Researcher: How does an antibody grip a surface where arginines and glutamates crowd together, so that a charge attracted by one side chain may be repelled by the next? The target is a thioesterase from Pseudomonadota.

Target sequence: MNDTLTYRGAVYPWHCDHMGHMNVMWYVGKFDEATWQLFSLLGLAPSRLRAEGAGMAAVEQRIEYRRELHAGDVLSIHSRVLELKDKSIEFRHEMRNDETGEIAAVTTLVGVHLDTLARRARAFPADIRERIDAWRAAEARE

Starting antibody Fv: VH: EVQLVESGGGLIQPGGSLRLSCVVSGFTVSKNAMSWIRQAPGKGLEWVSVIYVRDIIRYADSVKGRFTISRDSSQNTLYLQMNSLRAEDTAVYYCARTSPDFPAWGQGTLVTVSS VL: DIQMTQSPSPLSASVGDRVTITCQASQDIFSDLNWYQQKPGKAPKLLIHDYKYRNAGVPSRFSGSGSGTDFTFTISSLQPEDIATYYCQQRFHHPYTFGGGTKVEIK

Predicted structure:
């Protein structure tokens, strides 16, 4: 498995609600930043997508809030590809408290590769598919 | 290709010390979380320790205070310093890449702690 | 610590049989469960990660399901090369812990 660092940051007081816990909107926002970092690493950078008349759209997201984060906590997000289909990709982000080593939140997403002009799903280019398949295969051990 | 090779195991008396090494090729030790997992003869698997990329370290309670995990980026090598060894530490010790699954394992090195 | 209880242990089955192994966690681990195969004299091999996703190169006869505290590993049609000990493992909370293992044999 090639879990890749896709975000690193801290929890600030303005991220927190009146109970001192990081608000769910900041969990979601940090996961979204991680998604674009992951896509860039997979060869799906915004510049390439624009040049090809393509886009990526999230069609499903599940978030599990497992442990609270407080102002002053430091965190990281690591990401993995769970499944690659012809026109879609399922991936996971794990947000970890970097002091305790424990997972604070997890999200699983399904993203669809789109033709932005036709506004319909489009197959991933062969080079992107090969890159992602090779990256996932490096996780496996025979 | 990915390869992890453990060494440094052997026969030692209770109270003794050993240092295990795990030489890695095919990926960079300092850019991956790495773990030690052990298996007593005829028994199941027991996670021992992990070192994360940012040097966050965790230990199983059974080894805390006696074992120290570390790594040397220049030699792409993971270490386990084992002090105050006990008979119950007898096991095959595997190193593994941690993601936090264990997708890549070495073949193990046997540590036997006996009088 | 989170205790992982596997059953059955051991298990005997015939080639072609559907084999089912269960794993129960002492507390909710959400989906943070892996399945490993270990053949004699070899290191464990990751088969299933995140409770249901096959690792690359793993045959489709292997599958996982469950959630929370109760998880199931299935071999849809047992093959001779599937003789091994199978372990579940939680990765929800340190220390990461393994089940006791299920040795699968051909009867």
């Amino acid at each position: 498995m090639n879990d890749t660092l896709t975000y690193r940051g801290a929890v600030y007081p303005w991220h927190c609600d009146h109970m001192g816990h990081m608000n769910v909107m900041w969990y979601v926002g940090k996961f979204d930043e991680a998604t674009w970092q992951l896509f860039s690493l997979l060869g799906l950078a915004p510049s390439r997508l624009r040049a090809e008349g393509a886009g990526m759209a999230a069609v499903e997201q599940r978030i599990e809030y497992r442990r609270e984060l407080h102002a002053g906590d430091v965190l990281s997000i690591h990401s993995r590809v769970l499944e690659l289909k012809d026109k879609s990709i399922e991936f996971r982000h794990e947000m970890r408290n970097d002091e305790t080593g424990e997972i604070a939140a997890v999200t699983t997403l399904v993203g669809v590769h789109l033709d932005t002009l036709a506004r319909r799903a489009r197959a991933f280019p062969a080079d992107i598919r090969e890159r992602i398949d090779a990256w996932r295969a490096a996780e496996a051990r025979e | 290709e990915v390869q992890l090779v453990e060494s440094g195991g052997g026969l030692i008396q209770p109270g003794g010390s050993l240092r295990l090494s795990c030489v890695v090729s095919g990926f960079t030790v300092s850019k991956n979380a790495m773990s030690w997992i052990r298996q007593a003869p005829g028994k199941g698997l027991e996670w021992v320790s992990v070192i994360y990329v940012r040097d966050i370290i965790r230990y199983a309670d059974s080894v805390k205070g006696r074992f120290t995990i570390s790594r040397d980026s220049s030699q792409n090598t993971l270490y386990l310093q084992m002090n105050s060894l006990r008979a119950e530490d007898t096991a095959v010790y595997y190193c593994a890449r941690t993601s936090p699954d264990f997708p890549a394992w070495g073949q193990g090195t046997l540590v036997t702690v006996s009088s | 610590d989170i205790q992982m209880t596997q059953s059955p242990s051991p298990l005997s089955a015939s080639v072609g049989d559907r084999v089912t192994i269960t794993c129960q966690a002492s507390q909710d681990i959400f989906s943070d469960l892996n399945w490993y195969q270990q053949k004699p004299g070899k290191a464990p091999k990751l088969l299933i990660h995140d409770y249901k996703y096959r690792n690359a190169g793993v045959p489709s006869r292997f599958s996982g399901s469950g959630s929370g505290t109760d998880f199931t590993f299935t071999i849809s049609s047992l093959q001779p090369e599937d003789i091994a000990t199978y372990y579940c493992q939680q990765r929800f909370h340190h220390p990461y812990t393994f089940g006791g293992g299920t040795k699968v044999e051909i009867k």

Modeller: It has to accommodate both signs at close range. All structures here are computed, as is every verdict on whether binding rises, falls or holds. HC and LC mark the antibody's heavy and light chains, each numbered sequentially; unmarked residues are the target's. The incumbent is the best design so far.

Researcher: Is HC p.Tyr52Leu + LC p.Tyr53Leu better, worse or the same as the starting design?

Modeller: Far worse, by prediction. HC Tyr52 rests against Arg96, while LC Tyr53 lies on Leu82 and Glu90 and hydrogen-bonds to the latter. Leucine offers neither ring nor hydroxyl, which may explain why the mutant finds no reliable placement.

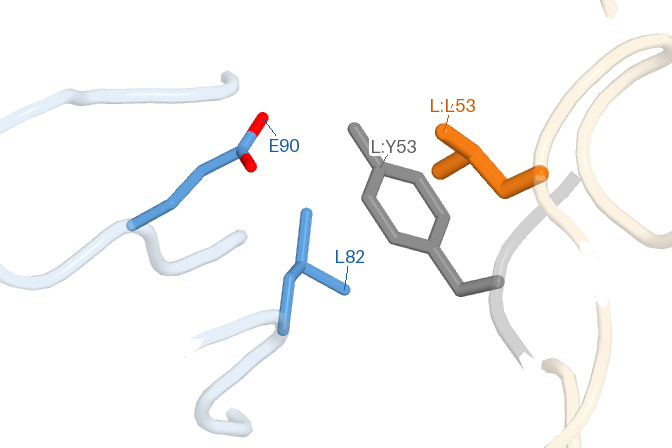
LC p.Tyr53Leu beside Leu82 and Glu90, with the old side chain gray, the new one orange and target residues blue. These views use one predicted model apiece and draw its polar contacts as dashes; only those that persist from model to model count as bonds in the text.

Researcher: Tighter or looser after HC p.Pro103Glu + LC p.His93Tyr?

Modeller: Much looser, in the model. LC His93 hydrogen-bonds to Arg67 and Glu102; tyrosine merely leans on Arg67, and neighbouring LC His94 loses its backbone bond to Glu102. HC position 103 goes from no stable contact to grazing the target. The lost bonds are a plausible cause.

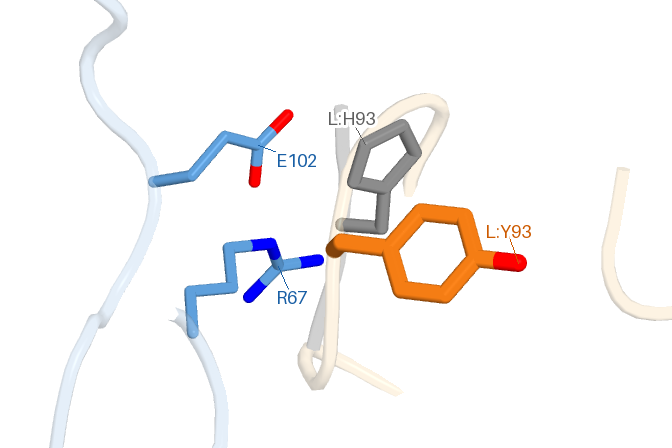
LC p.His93Tyr with Arg67 and Glu102.

Researcher: Does HC p.Ile56Gly + LC p.Arg91Lys bring stronger binding?

Modeller: No, predicted binding weakens sharply, with no dependable docking. Glycine removes the side chain that covers Asp98. LC Arg91 pairs with Glu94 but sits near Arg80 and Arg92, and lysine may disturb that pairing while keeping the repulsion.

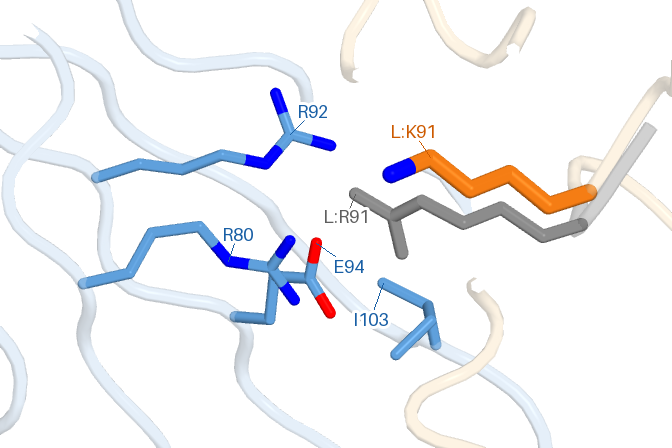
LC p.Arg91Lys among Arg80, Arg92, Glu94 and Ile103.

Researcher: What is your estimate for HC p.Pro100Tyr + LC p.His94Ser?

Modeller: It greatly weakens binding, by this estimate, and the orientation becomes uncertain. HC Pro100 only brushes the target, but may brace its loop, CDR-H3. LC His94 fits against Gly101 and bonds to Glu102, a reach serine probably lacks.

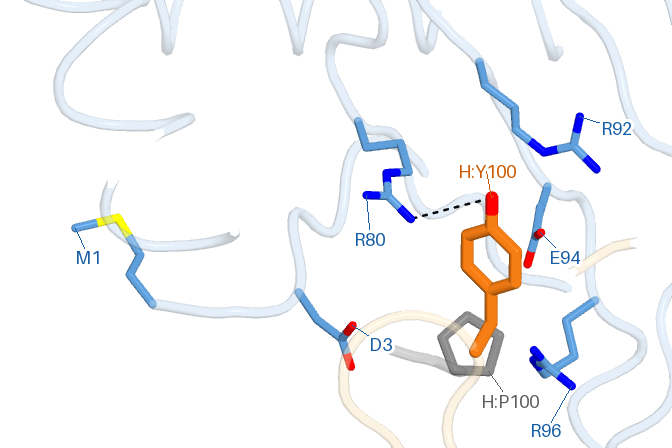
HC p.Pro100Tyr near Asp3, Arg80, Glu94 and Arg96.

Researcher: How does HC p.Ile56Gly + HC p.Pro100Gly + HC p.Asp101Pro compare with the incumbent?

Modeller: It is predicted to be worse. HC Gly56 leaves Asp98, HC Gly100 only skims Arg80, and HC Pro101 trades a salt bridge with Arg80 for contact with Met1. Arg80 also loses hydrogen bonds from HC Ser99 and LC His49, so it may be left short of partners.

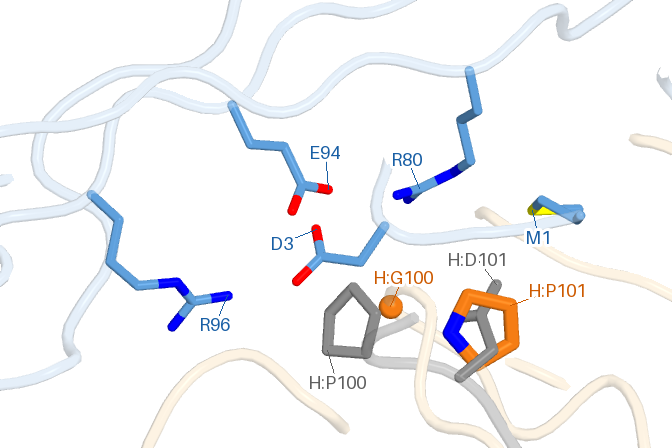
HC p.Pro100Gly + HC p.Asp101Pro near Met1, Asp3 and Arg80.

Researcher: Is the hold tighter or looser with LC p.Asp50Tyr + LC p.His94Asn?

Modeller: Far looser, as modelled, with no convincing complex. LC Asp50 forms salt bridges with both Arg80 and Arg92, which neutral tyrosine cannot do. Asparagine may also fit Gly101 and Glu102 less well than LC His94.

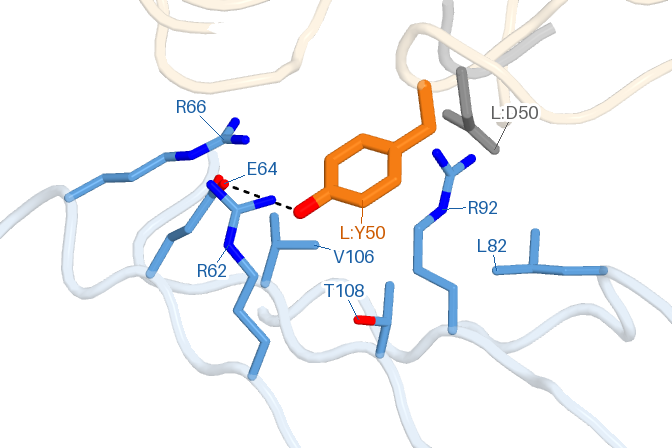
LC p.Asp50Tyr near Arg66, Leu82 and Arg92.

Researcher: Does HC p.Ser99Gly + LC p.Tyr96Asp strengthen binding?

Modeller: No, the computed binding falls steeply and no placement is trustworthy. HC Ser99 touches Asp3 and bonds to Arg80 through its backbone, which glycine could make too mobile. LC Tyr96 hardly reaches Arg96, so its direct contacts explain little.

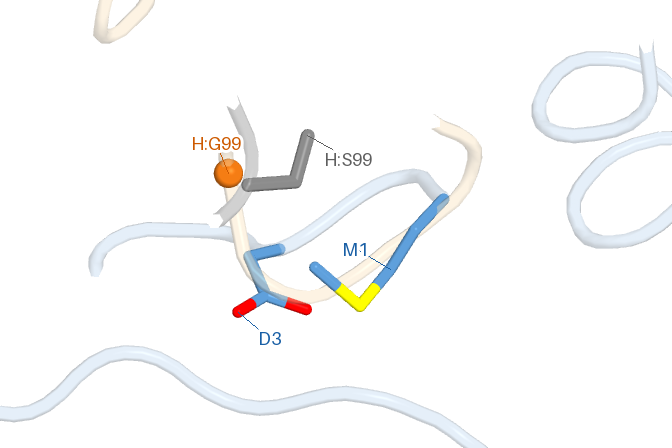
HC p.Ser99Gly laid onto the incumbent's pose, beside Met1 and Asp3.

Researcher: Would you expect HC p.Arg54Ala + LC p.Phe30Gly to strengthen, weaken or preserve binding?

Modeller: I expect it to weaken greatly; the mutant has no settled position. HC Arg54 lies against Arg8, despite their like charges, and pairs with Asp98. LC Phe30 covers Glu64 and Arg66. Both side chains are stripped back, so either loss could matter.

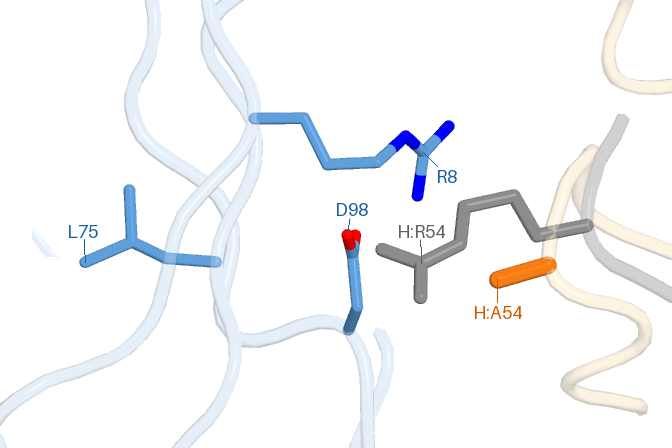
HC p.Arg54Ala with Arg8, Leu75 and Asp98.

Researcher: Better, worse or the same with HC p.Ser99Trp + HC p.Pro103Glu + LC p.Tyr53Ile?

Modeller: Much worse in prediction, without a credible docking. Tryptophan may crowd the space by Asp3 and Arg80, glutamate adds charge where proline has no steady partner, and isoleucine cannot repeat LC Tyr53's bond to Glu90.

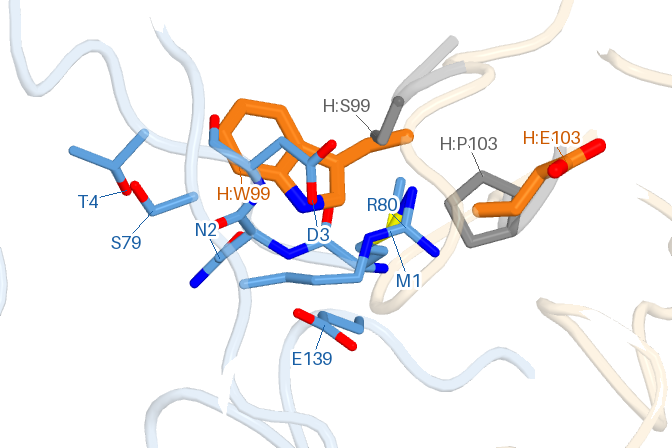
HC p.Ser99Trp + HC p.Pro103Glu laid onto the incumbent's pose, near Met1, Asp3, Arg80 and Glu139.

Researcher: Tighter or looser after HC p.Arg54Pro + HC p.Arg58Asn + HC p.Asp101Ile?

Modeller: Looser, the model suggests, and the antibody shifts. Three salt bridges go, to Asp98, Glu102 and Arg80 respectively, along with HC Arg58's bond to the Thr100 backbone. The proline and asparagine only graze the surface. HC Ile101 rests on Arg80, apparently too little compensation.

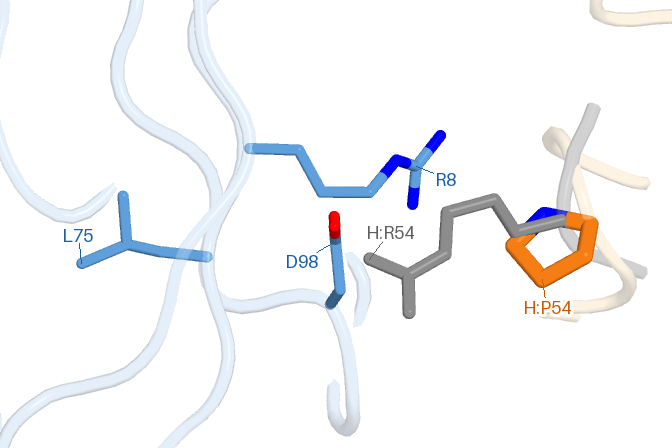
HC p.Arg54Pro with Arg8, Leu75 and Asp98.

Researcher: Does LC p.Tyr53Gly alone give stronger binding?

Modeller: No, modelled binding weakens. Glycine scarcely reaches Leu82 and gives up the Glu90 hydrogen bond, and new bonds elsewhere do not make up for it. This single change shows the tyrosine contributing, probably through both ring and hydroxyl.

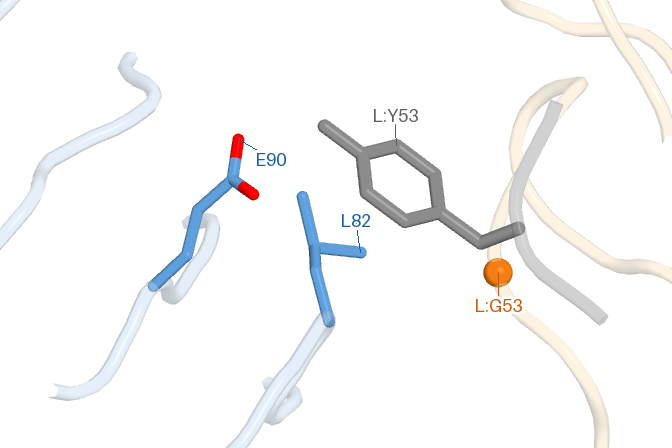
LC p.Tyr53Gly beside Leu82 and Glu90.

Researcher: What is your estimate for HC p.Ser99Thr?

Modeller: It strengthens binding, by this estimate, and becomes the incumbent. Threonine keeps serine's contact with Asp3 and backbone bond to Arg80. Elsewhere, packing on Leu82 and Ala137 appears, while hydrogen bonds to Arg80 and Arg67 from the LC disappear. The contacts give no clear explanation; the branched side chain may steady CDR-H3.

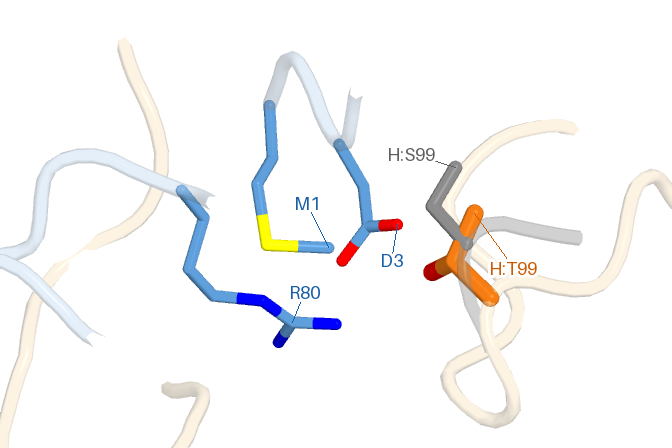
HC p.Ser99Thr with Met1, Asp3 and Arg80.

Researcher: Is HC p.Asp101Tyr + LC p.Tyr53Lys better, worse or the same?

Modeller: Far worse, by prediction, with no reliable placement. HC Asp101 touches Met1 and pairs with Arg80, where tyrosine may be too bulky. Lysine might suit Glu83 and Glu90 in charge, but lacks the flat ring that LC Tyr53 spreads over them and Leu82.

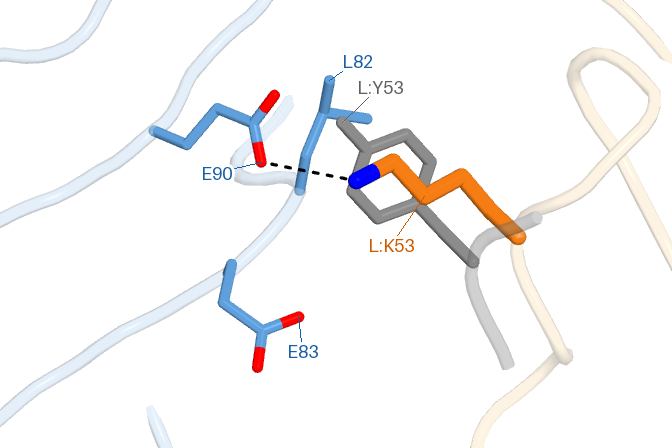
LC p.Tyr53Lys with Leu82, Glu83 and Glu90.

Researcher: Tighter or looser with HC p.Asp101Val + LC p.Phe30Ser?

Modeller: Tighter, as computed, so both changes carry forward. LC Ser30 replaces ring packing on Glu64 with a hydrogen bond, which suits a carboxylate. HC Val101 keeps the Met1 contact without the Arg80 salt bridge, and HC Pro100 settles onto Met1, Asp3 and Arg80 as HC Thr99 loses its hold. The bridge is evidently dispensable here, though neither change can take sole credit.

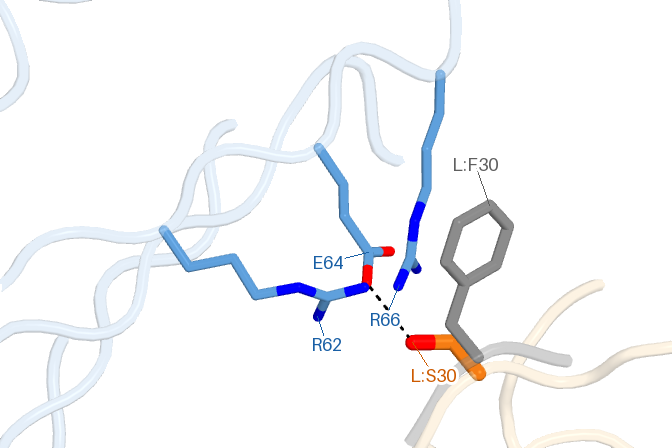
LC p.Phe30Ser near Arg62, Glu64 and Arg66.

Researcher: Does HC p.Val53Asp + HC p.Ile56Ala + LC p.Arg91Tyr bring stronger binding?

Modeller: Yes, stronger binding is predicted, making this the incumbent. HC Asp53 bonds to His78, where valine has no steady contact. LC Tyr91 gives up the Glu94 salt bridge but hydrogen-bonds to Arg80 and Arg92, plausibly relieving a crowd of positive charges. HC Ala56 relinquishes most of isoleucine's packing on the loop from Asp98 to Gly101, so it may simply be tolerated.

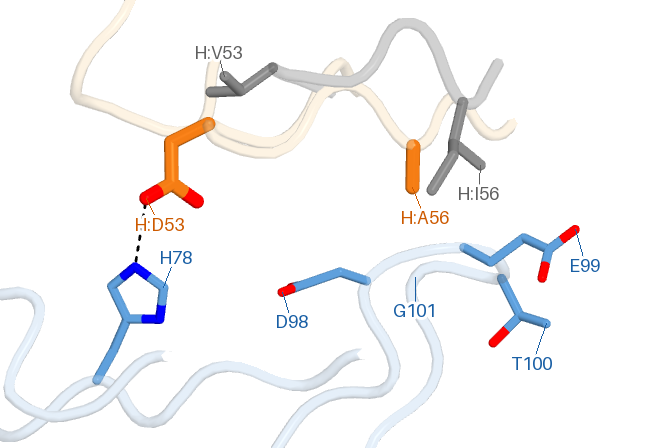
HC p.Val53Asp + HC p.Ile56Ala near His78 and the loop from Asp98 to Gly101.

Researcher: Would HC p.Arg58Asp + LC p.Tyr91Asn strengthen, weaken or preserve binding?

Modeller: It weakens it greatly, by this estimate, leaving no dependable complex. HC Arg58 holds the Thr100 backbone and Glu102, whereas aspartate would likely repel that glutamate. Asparagine is probably too short to reach Arg80 and Arg92 as LC Tyr91 does.

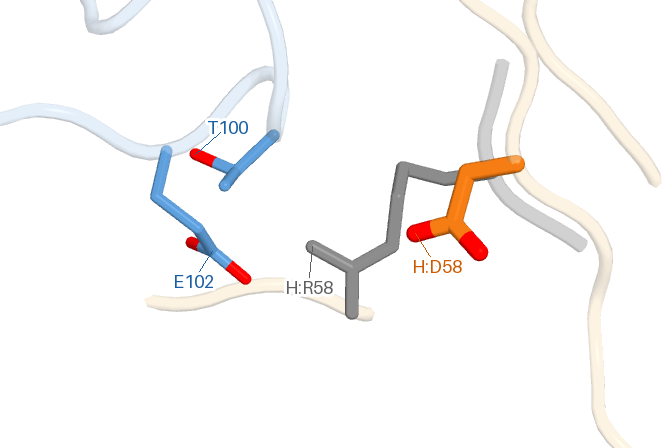
HC p.Arg58Asp laid onto the incumbent's pose, beside Thr100 and Glu102.

Researcher: How does HC p.Phe27Met + HC p.Pro103Phe compare?

Modeller: About the same in prediction, so the incumbent stays. HC position 27 moves its contact from Ala140 to Met1, and HC position 103 from Met1 to Glu139. HC Arg97 swaps its salt bridge from Asp3 to Glu139. These exchanges near the target's termini seem to cancel.

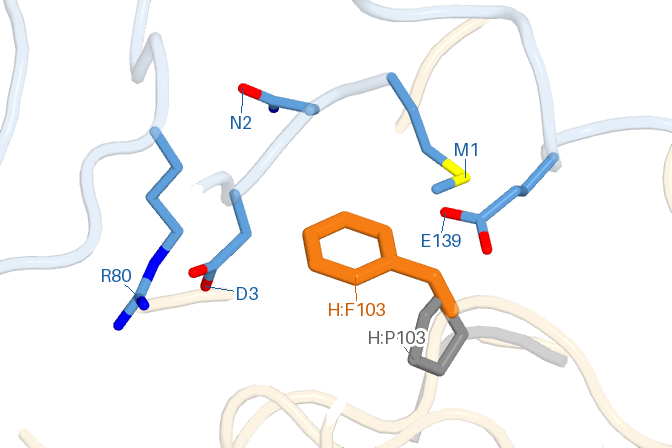
HC p.Pro103Phe near Met1, Asp3 and Glu139.

Researcher: Which design is best overall?

Modeller: The one carrying HC p.Val53Asp + HC p.Ile56Ala + HC p.Ser99Thr + HC p.Asp101Val + LC p.Phe30Ser + LC p.Arg91Tyr. It is predicted to bind far better than the start, with a confidently modelled interface.

Its sequence: VH: EVQLVESGGGLIQPGGSLRLSCVVSGFTVSKNAMSWIRQAPGKGLEWVSVIYDRDAIRYADSVKGRFTISRDSSQNTLYLQMNSLRAEDTAVYYCARTTPVFPAWGQGTLVTVSS VL: DIQMTQSPSPLSASVGDRVTITCQASQDISSDLNWYQQKPGKAPKLLIHDYKYRNAGVPSRFSGSGSGTDFTFTISSLQPEDIATYYCQQYFHHPYTFGGGTKVEIK

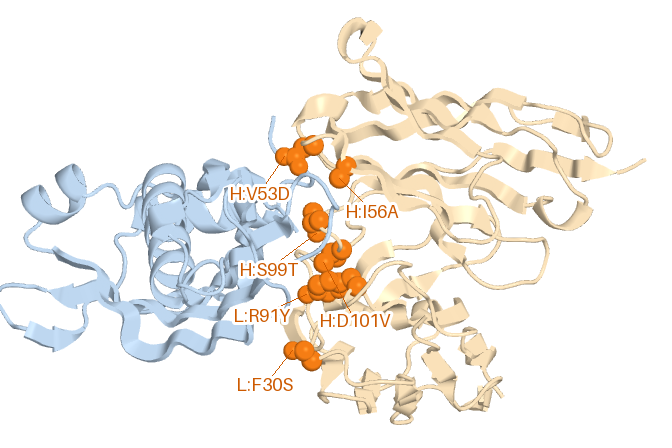
The final complex, target pale blue and binder pale orange, with side chains that differ from the start as orange spheres.

Researcher: What does this target want from a binder?

Modeller: The predictions favor meeting Arg66, Arg80 and Arg92 with acids and a neutral hydrogen-bonding group: LC Asp32, LC Asp50 and LC Tyr91. They favor positive charge toward Asp98 and Glu102, from HC Arg54 and HC Arg58, with LC His94 also bonding to Glu102. Tyrosines suit HC position 52, against Arg96, and LC position 53, across Leu82 and Glu90. Short polar side chains serve at LC Ser30 for Glu64 and HC Asp53 for His78, and compact branched ones at HC Thr99 and HC Val101 near Met1.

They disfavor removing those tyrosines, removing or reversing those charges, and putting glycine or large rings at HC positions 99 to 101. Only HC Thr99 and LC Tyr53 are supported by single changes; the other preferences are inferred from combined mutants and modelled contacts.